# Fitting a nanobody to the strands and loops of a bacterial VOC family protein

The site on this bacterial VOC family protein poses a problem of mixed chemistry. Its strands present small hydrophobic side chains beside polar backbone groups, with charged residues and loops close by. A binder has to cover the greasy surface while finding partners for the polar groups it takes away from water.

Target sequence: MTKSDELDVIHHAAIPVTDVAASVIWYQQHFRCVVAYQDATWALLKFANVSLALVTPGQHPPHLGVLHEHAEQFGALTTHRDKTRSIYVPDPDGNQIEIMDTQSVKR

Starting nanobody: EVQLVESGGGLVQPGGSLTLSCAASGSTVSDLVMAWYRQAPGKKRELVAGISINGNTRYMDSVKGRFTISRDNAKNSVYLQMNSLRAEDTAVYYCAADEYIGFGDYSYWGQGTLVTVSS

Predicted structure:
Amino acid sequence: MTKSDELDVIHHAAIPVTDVAASVIWYQQHFRCVVAYQDATWALLKFANVSLALVTPGQHPPHLGVLHEHAEQFGALTTHRDKTRSIYVPDPDGNQIEIMDTQSVKR
Amino acid sequence: EVQLVESGGGLVQPGGSLTLSCAASGSTVSDLVMAWYRQAPGKKRELVAGISINGNTRYMDSVKGRFTISRDNAKNSVYLQMNSLRAEDTAVYYCAADEYIGFGDYSYWGQGTLVTVSS
Repeated sequence: MTKSDELDVIHHAAIPVTDVAASVIWYQQHFRCVVAYQDATWALLKFANVSLALVTPGQHPPHLGVLHEHAEQFGALTTHRDKTRSIYVPDPDGNQIEIMDTQSVKR
Repeated sequence: EVQLVESGGGLVQPGGSLTLSCAASGSTVSDLVMAWYRQAPGKKRELVAGISINGNTRYMDSVKGRFTISRDNAKNSVYLQMNSLRAEDTAVYYCAADEYIGFGDYSYWGQGTLVTVSS
């Protein structure tokens, strides 16, 4: 997929749920999505154009993940266990935005 | 790049069993979201079974209890054990995979293996 001069990409949204397993069942019953990961505290559902993370807020903060070619401009990136690199920054209202290094995600 | 090669298809009688295999190269199956799809003549391709990177499985309703998806990291392969086969299970079966952290549908596909359930 070729990068263009077009708009940036929102990779995923992480929204709060109280019961991960029950929520996964609900989403799969109502939407065609792929369960990429699931444990007791969070799950990742892949949709055609975005991924949806279902998180328990005490363990994982709700946030938006945004791909950026120059994520390092926001600060020092953290390399995660899945080799993705990102940094969390708050927007002016305190919403958490995960700025993701595009190169670390396209593998 | 990730490549997937299916095997194990064939002709089987109703009530019989088959095991399909999907050998992966270019990545380890433990890092991939993987699935089996099937496409019967004149029908759209449909998801049969899926397995997440940490082993959570899901199945279409009509195969639940009869089919089992599994992963073998040592052989870098994913399997579909098909038991109690029925005529309506006749289809070309495809192995599909994608990166865990990507979005969108499965991006890597095998060539397919034909399963025919006929008396």

All structures and effects on binding here are computed rather than measured, resting on a structure prediction model's assessment of the interface. Numbering runs sequentially along each chain and follows no antibody scheme. Every mutation is in the binder, and each trial is compared with the baseline, the best design up to that point.

## CDR2 and CDR3 against the target's strands

Trial 1. What does Y100H in CDR3 do to binding?

Prediction: The variant is predicted to bind far worse. Binder Y100 rests against target A36, L44 and D82, whereas the histidine variant cannot be placed reliably. A smaller, more polar ring probably covers this partly hydrophobic patch less well. The baseline keeps tyrosine.

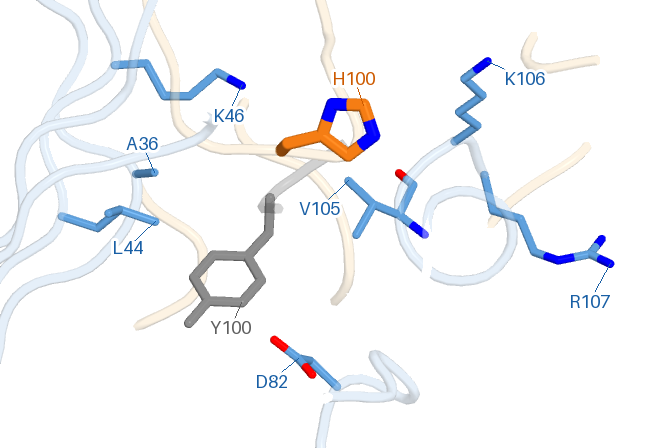
Y100H overlaid on the baseline pose, with the old side chain gray, the new one orange, and target A36, L44, K46, D82 and V105 to R107 blue. Throughout, dashed lines are the polar contacts of just the one model drawn; the text counts only contacts that most of the models share.

Trial 2. How does S52I in CDR2 compare with the baseline?

Prediction: It ranks far lower and is set aside. Binder S52 sits against target A36, and with isoleucine the model finds no dependable binding pose. A plausible cause is that CDR2 runs too close to the target strand to admit a bulky side chain.

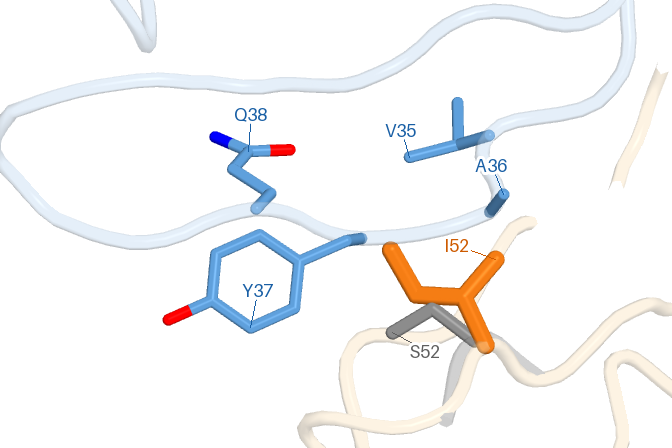
S52I overlaid on the baseline pose, beside target V35, A36, Y37 and Q38.

Trial 3. What happens when G102Q adds a side chain in CDR3?

Prediction: The nanobody is far less likely to bind, by the model. The backbone of binder G102 hydrogen bonds to target K46, while the variant's placement is uncertain. Glutamine has the same backbone bonding groups, so the trouble may be crowding or a loop shape that needs glycine. G102 stays.

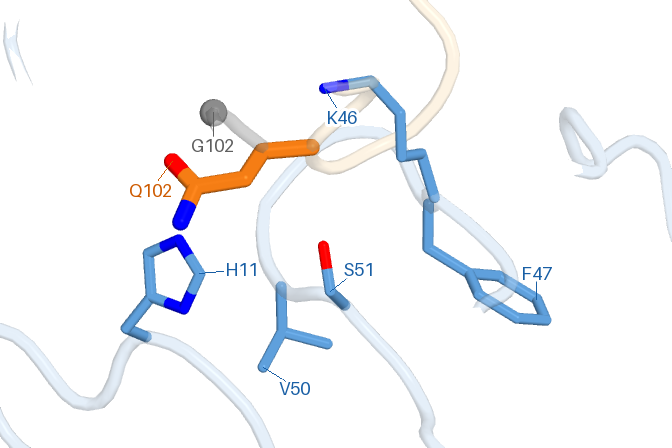
G102Q overlaid on the baseline pose, near target H11, K46, F47, V50 and S51.

Trial 4. What follows from combining S52Y in CDR2 with F103L in CDR3?

Prediction: The pair is predicted to diminish binding sharply, and neither mutation is kept. In the baseline, binder S52 meets target A36, and binder F103 lies against target V9, H11, N49 and V50. No trustworthy pose emerges for the variant. Crowding at position 52 would agree with trial 2, but losing the ring at 103 could also contribute.

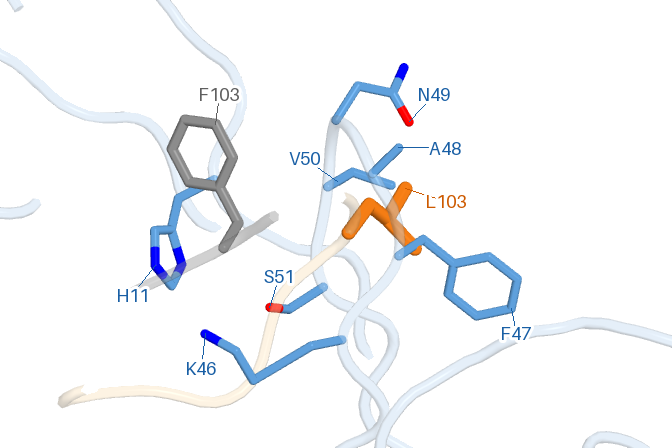
F103L overlaid on the baseline pose, near target H11 and K46 to S51.

Trial 5. Where does I53N in CDR2 rank?

Prediction: It ranks lower, so isoleucine remains. Binder I53 packs against target Y37 and shares a backbone hydrogen bond with target A36. The variant has no reliable pose to inspect, but polar asparagine is probably a poorer partner for the aromatic ring, and that packing may help hold the backbones in register.

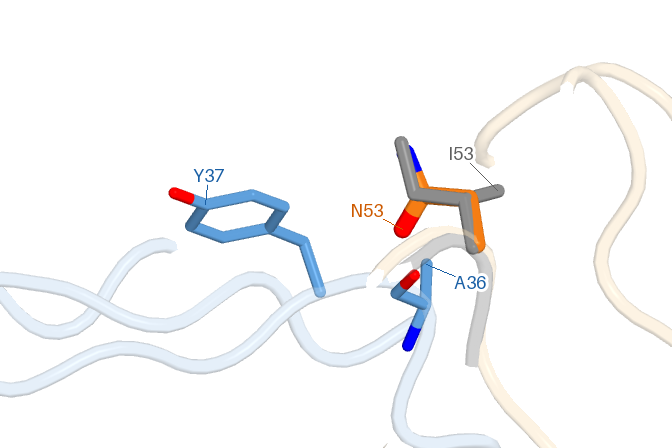
I53N overlaid on the baseline pose, beside target A36 and Y37.

## Around target V34 and V35

Trial 6. What is the effect of exchanging aromatic rings in CDR3 with Y106W?

Prediction: This variant is predicted to bind far more tightly and becomes the baseline. Binder Y106 touches target V34, while tryptophan reaches both V34 and K46. The spot may prefer a ring without tyrosine's hydroxyl, since valine and the hydrocarbon stem of lysine offer nonpolar surface.

The wider interface also adjusts. Binder L47, in the framework, now meets target V34, binder N56 meets target V35, and binder R58 hydrogen bonds to the backbone of target Q28. Meanwhile binder E99 loses its backbone hydrogen bond to target K46, and binder F103 leaves target N49 and V50. The gain therefore need not be entirely local.

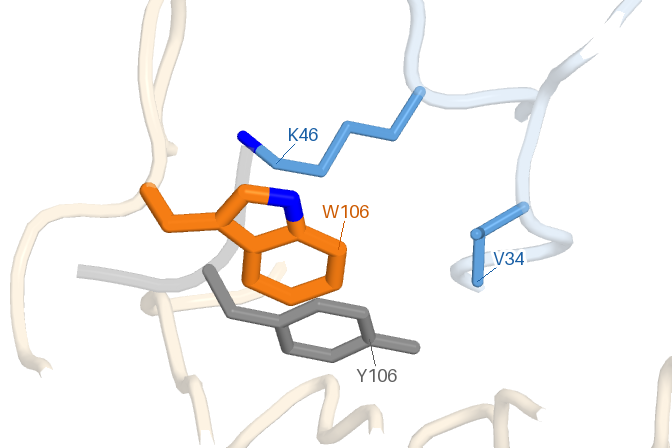
Y106W with target V34 and K46.

Trial 7. How does the design fare with N56V in CDR2?

Prediction: The mutation is predicted to boost binding, and it joins Y106W in the baseline. Asparagine and valine both contact target V35 and Q38, so the partners alone do not explain the gain. Valine probably makes a better hydrophobic match to target V35 and avoids the cost of stripping water from an amide.

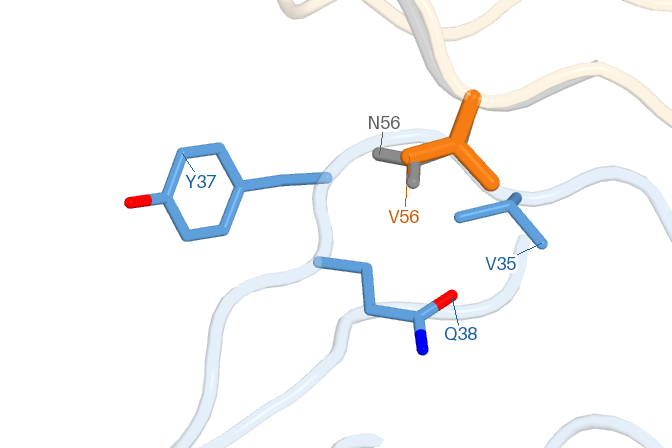
N56V with target V35, Y37 and Q38.

## The target's tail and strand edge

Trial 8. What do F103T and Y108F, both in CDR3, do together?

Prediction: The double mutant is predicted to bind more weakly and is dropped. In this baseline, binder F103 touches target K3, V9, H11, L67, V105 and R107, and its backbone hydrogen bonds to R107. Threonine retains only V9 and H11. Binder E99 also loses target K106, although binder D98 gains packing against target K46.

Neither ring at binder position 108 makes a lasting target contact. That points to the smaller side chain at 103 as the likelier cause, though the trial does not separate the mutations.

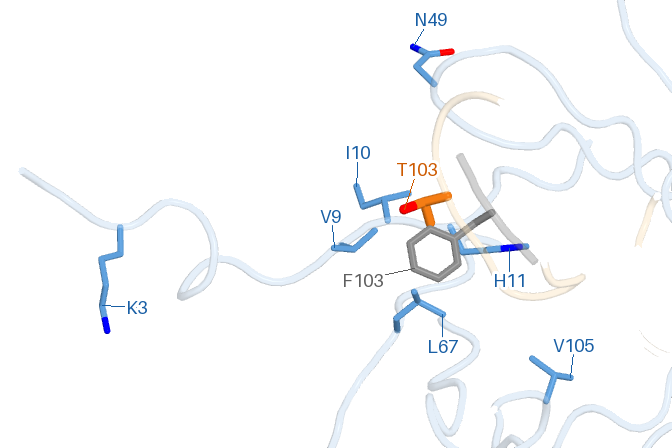
F103T among target K3, V9, H11, L67 and V105.

Trial 9. What comes of removing two charges with R58Q in CDR2 and E99Y in CDR3?

Prediction: The design is more likely to bind, by the model, and both mutations enter the baseline. Binder R58 leans on target Q28 and hydrogen bonds to the backbones of target Q28 and C33. Glutamine bonds to target Q28 and the backbones of C33 and V35, and also packs against V34. Its amide can both donate and accept hydrogen bonds, which should suit an exposed strand edge.

At binder position 99, glutamate touches target K106, whereas tyrosine spans K106 and R107. Binder D98 gains packing with target K46 and binder Y108 with target R107, while binder F103 loses its backbone bond to R107. Both mutations look chemically reasonable, but neither can be credited alone.

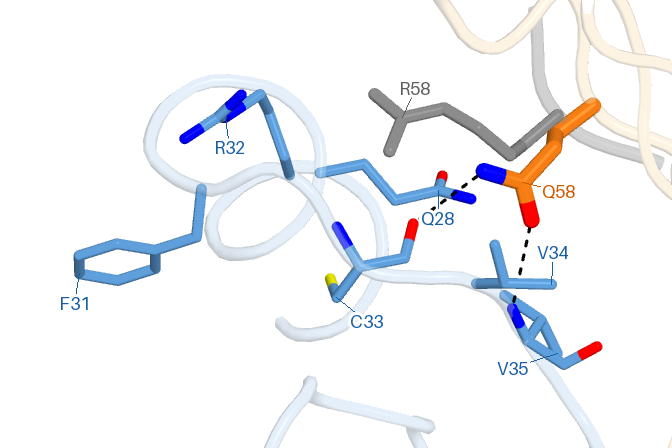
R58Q with target Q28 and F31 to V35.

Trial 10. How does V33T in CDR1 perform alongside Y99Q in CDR3?

Prediction: Together they rank far lower, leaving the baseline unchanged. Threonine at binder position 33 still touches target A36, but brings a hydroxyl to a nonpolar contact. Glutamine at 99 keeps target K106 and loses R107. Nearby, binder Y100 loses its hydrogen bond and packing with target D82, and binder I101 parts from target T84. These losses suggest a less well seated CDR3, which either mutation or both could cause.

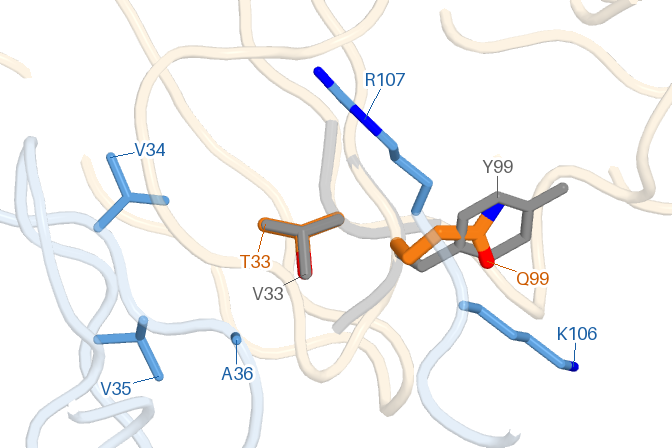
V33T and Y99Q with target V34, V35, A36, K106 and R107.

Trial 11. What is the result of S52W in CDR2?

Prediction: The variant is predicted to bind far more weakly, and serine is retained. Binder S52 now nestles against target V35 and A36, while the tryptophan variant cannot be positioned with confidence. Isoleucine, tyrosine (in a pair) and tryptophan have all fared badly here, which suggests a tight limit on size.

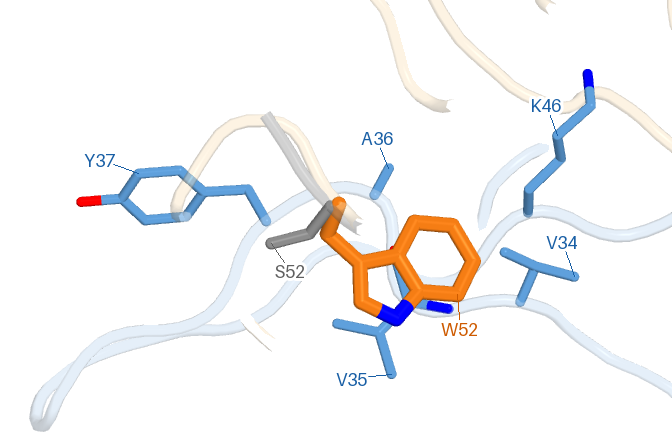
S52W overlaid on the baseline pose, near target V34 to Y37 and K46.

## The CDR3 rings and nearby loop positions

Trial 12. How does W106F in CDR3 affect the ranking?

Prediction: The design ranks about the same, and the baseline keeps tryptophan. Phenylalanine contacts target V34 and K46 just as tryptophan does, so the larger ring system appears unnecessary. Read with trial 6, this suggests that shedding tyrosine's hydroxyl matters more than adding bulk, although the two comparisons use different baselines.

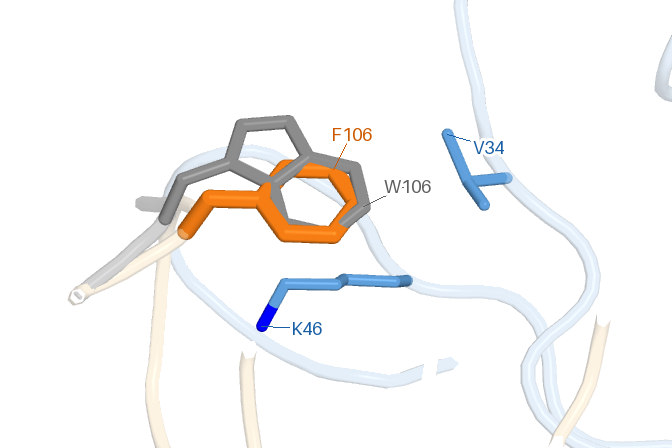
W106F with target V34 and K46.

Trial 13. What happens when F103Y adds a hydroxyl in CDR3?

Prediction: Predicted binding is essentially unchanged, so phenylalanine stays. Both rings contact target V9, H11, L67 and R107. Tyrosine adds target V105 and a backbone hydrogen bond to R107, and binder I101 also reaches V105. The position seems to accept either ring, and extra contacts do not necessarily raise the ranking.

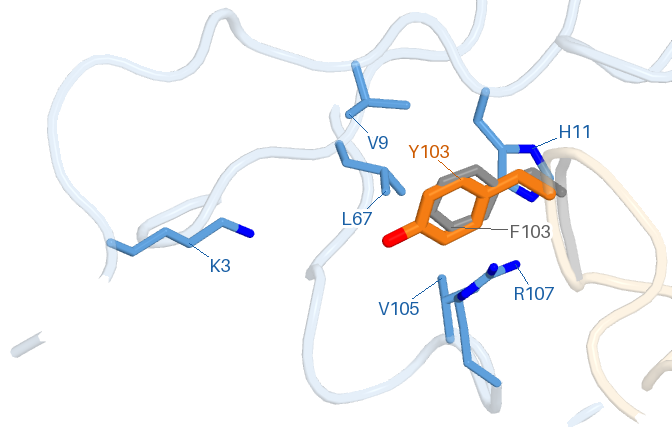
F103Y among target K3, V9, H11, L67, V105 and R107.

Trial 14. What is the joint effect of Y99L and G104R in CDR3?

Prediction: The variant is predicted to bind worse and is not carried forward. Leucine at binder position 99 holds target R107 but loses K106, and binder Y108 gives up its packing and hydrogen bond with R107. Arginine at binder position 104 preserves glycine's backbone bond to target K46. Poorer coverage of the target's tail could be responsible, as could extra bulk and positive charge near an already basic surface.

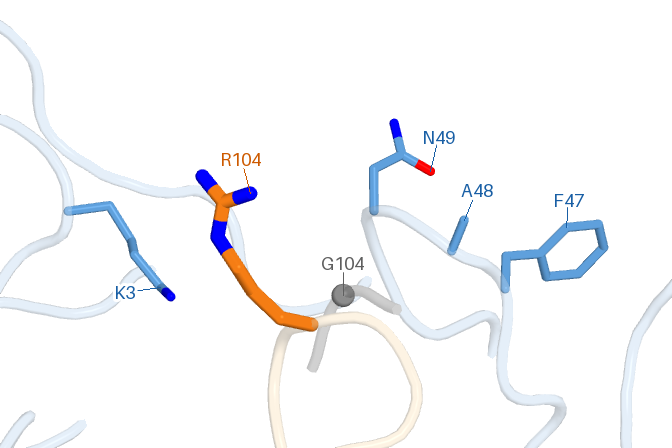
G104R near target K3, F47, A48 and N49.

Trial 15. How does I51L in CDR2 compare?

Prediction: It is about as likely to bind as the baseline, by the model, and is not adopted. Either side chain only grazes target V35. Binder F103 gains a backbone hydrogen bond to target R107, while binder Y108 loses packing with that residue. A conservative swap at the margin of the interface plausibly has little to alter.

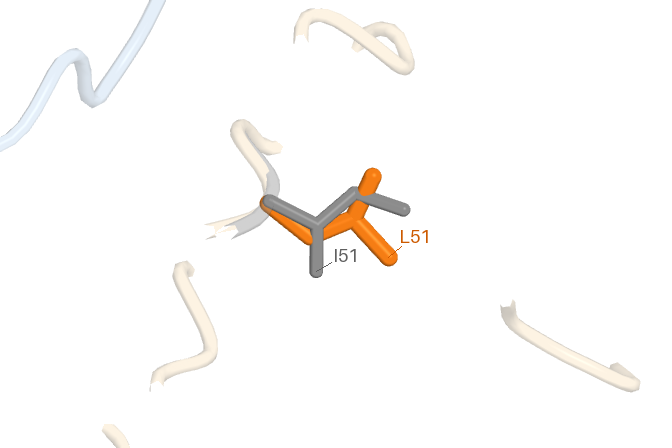
I51L, with no target residue close enough to be drawn.

Trial 16. What does removing a hydroxyl in CDR3 with Y99F do?

Prediction: The variant is predicted to bind about equally well, and tyrosine remains. Both rings lie against target K106 and R107. The useful feature is probably the flat aromatic face, which can pack along long, positively charged side chains without help from a hydroxyl.

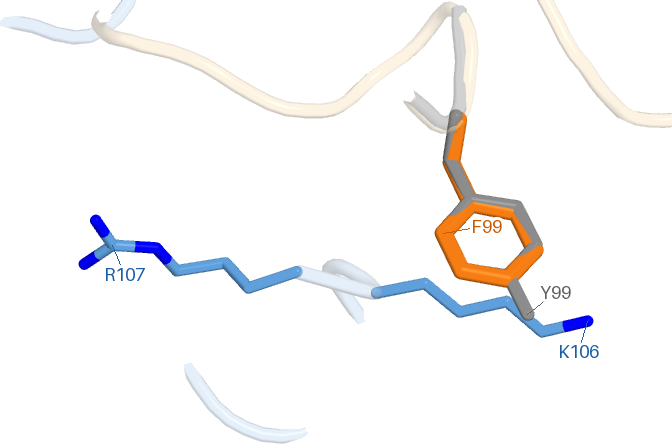
Y99F with target K106 and R107.

Trial 17. Where does N54H in CDR2 rank when paired with G102Q in CDR3?

Prediction: The pair ranks far lower, and the baseline stands. Binder N54 packs against target Y37 and hydrogen bonds to the backbone of target Q38, while binder G102 now only brushes target H11, S51 and K106. The variant yields no dependable pose. G102Q alone causes a large drop in trial 3 and could account for this one, so the effect of N54H remains unknown.

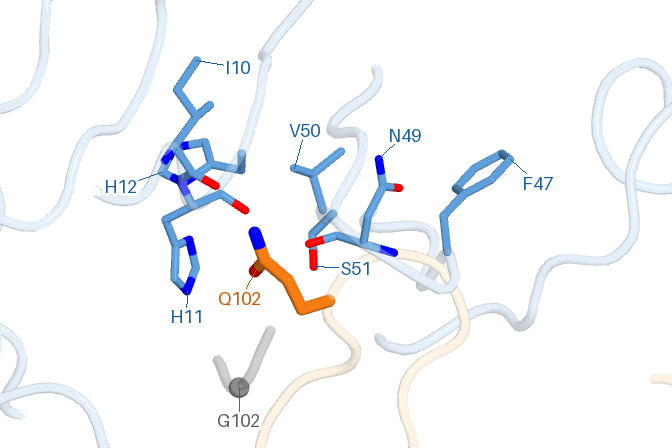
G102Q overlaid on the baseline pose, near target I10 to H12, F47 and N49 to S51.

## The interface as a whole

The best design carries N56V, R58Q, E99Y and Y106W. It ranks far higher than the starting nanobody, and its interface is predicted with confidence.

Final sequence: EVQLVESGGGLVQPGGSLTLSCAASGSTVSDLVMAWYRQAPGKKRELVAGISINGVTQYMDSVKGRFTISRDNAKNSVYLQMNSLRAEDTAVYYCAADYYIGFGDWSYWGQGTLVTVSS

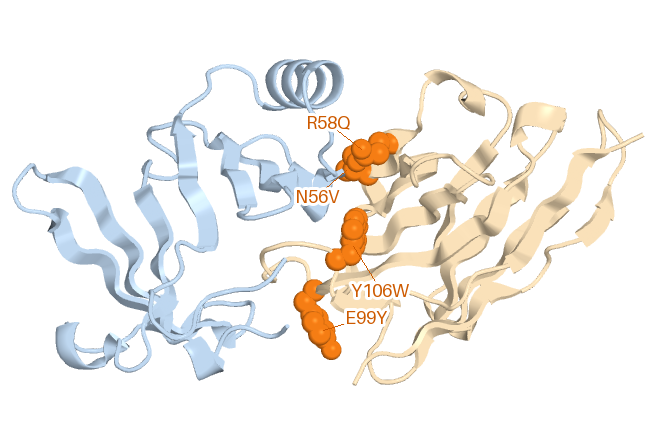
The whole final complex, with the target pale blue, the binder pale orange and the side chains that differ from the start as orange spheres.

The predictions favor a CDR2 that lies closely along target C33 to Q38. On the binder, that means a small serine at 52, hydrophobic side chains at 53 and 56, and, in the best design, amides at 54 and 58 that hydrogen bond to the target backbone. Binder V33 and L47 add nonpolar contacts along the same strand.

In CDR3, the predictions favor aromatic rings: tyrosine at 100 against target L44 and D82, phenylalanine or tyrosine at 103 against target V9 and H11, and tryptophan or phenylalanine at 106 against target V34 and K46. Tyrosine or phenylalanine at 99 covers target K106 and R107, while binder D98 forms a salt bridge with target K46.

The clearest things to avoid in the binder are bulk at 52, glutamine in place of G102, histidine at 100, asparagine at 53 and tyrosine at 106. Nonaromatic residues at 99 and 103, threonine at 33 and arginine at 104 also appear in lower-ranked designs, but that evidence comes only from paired mutations.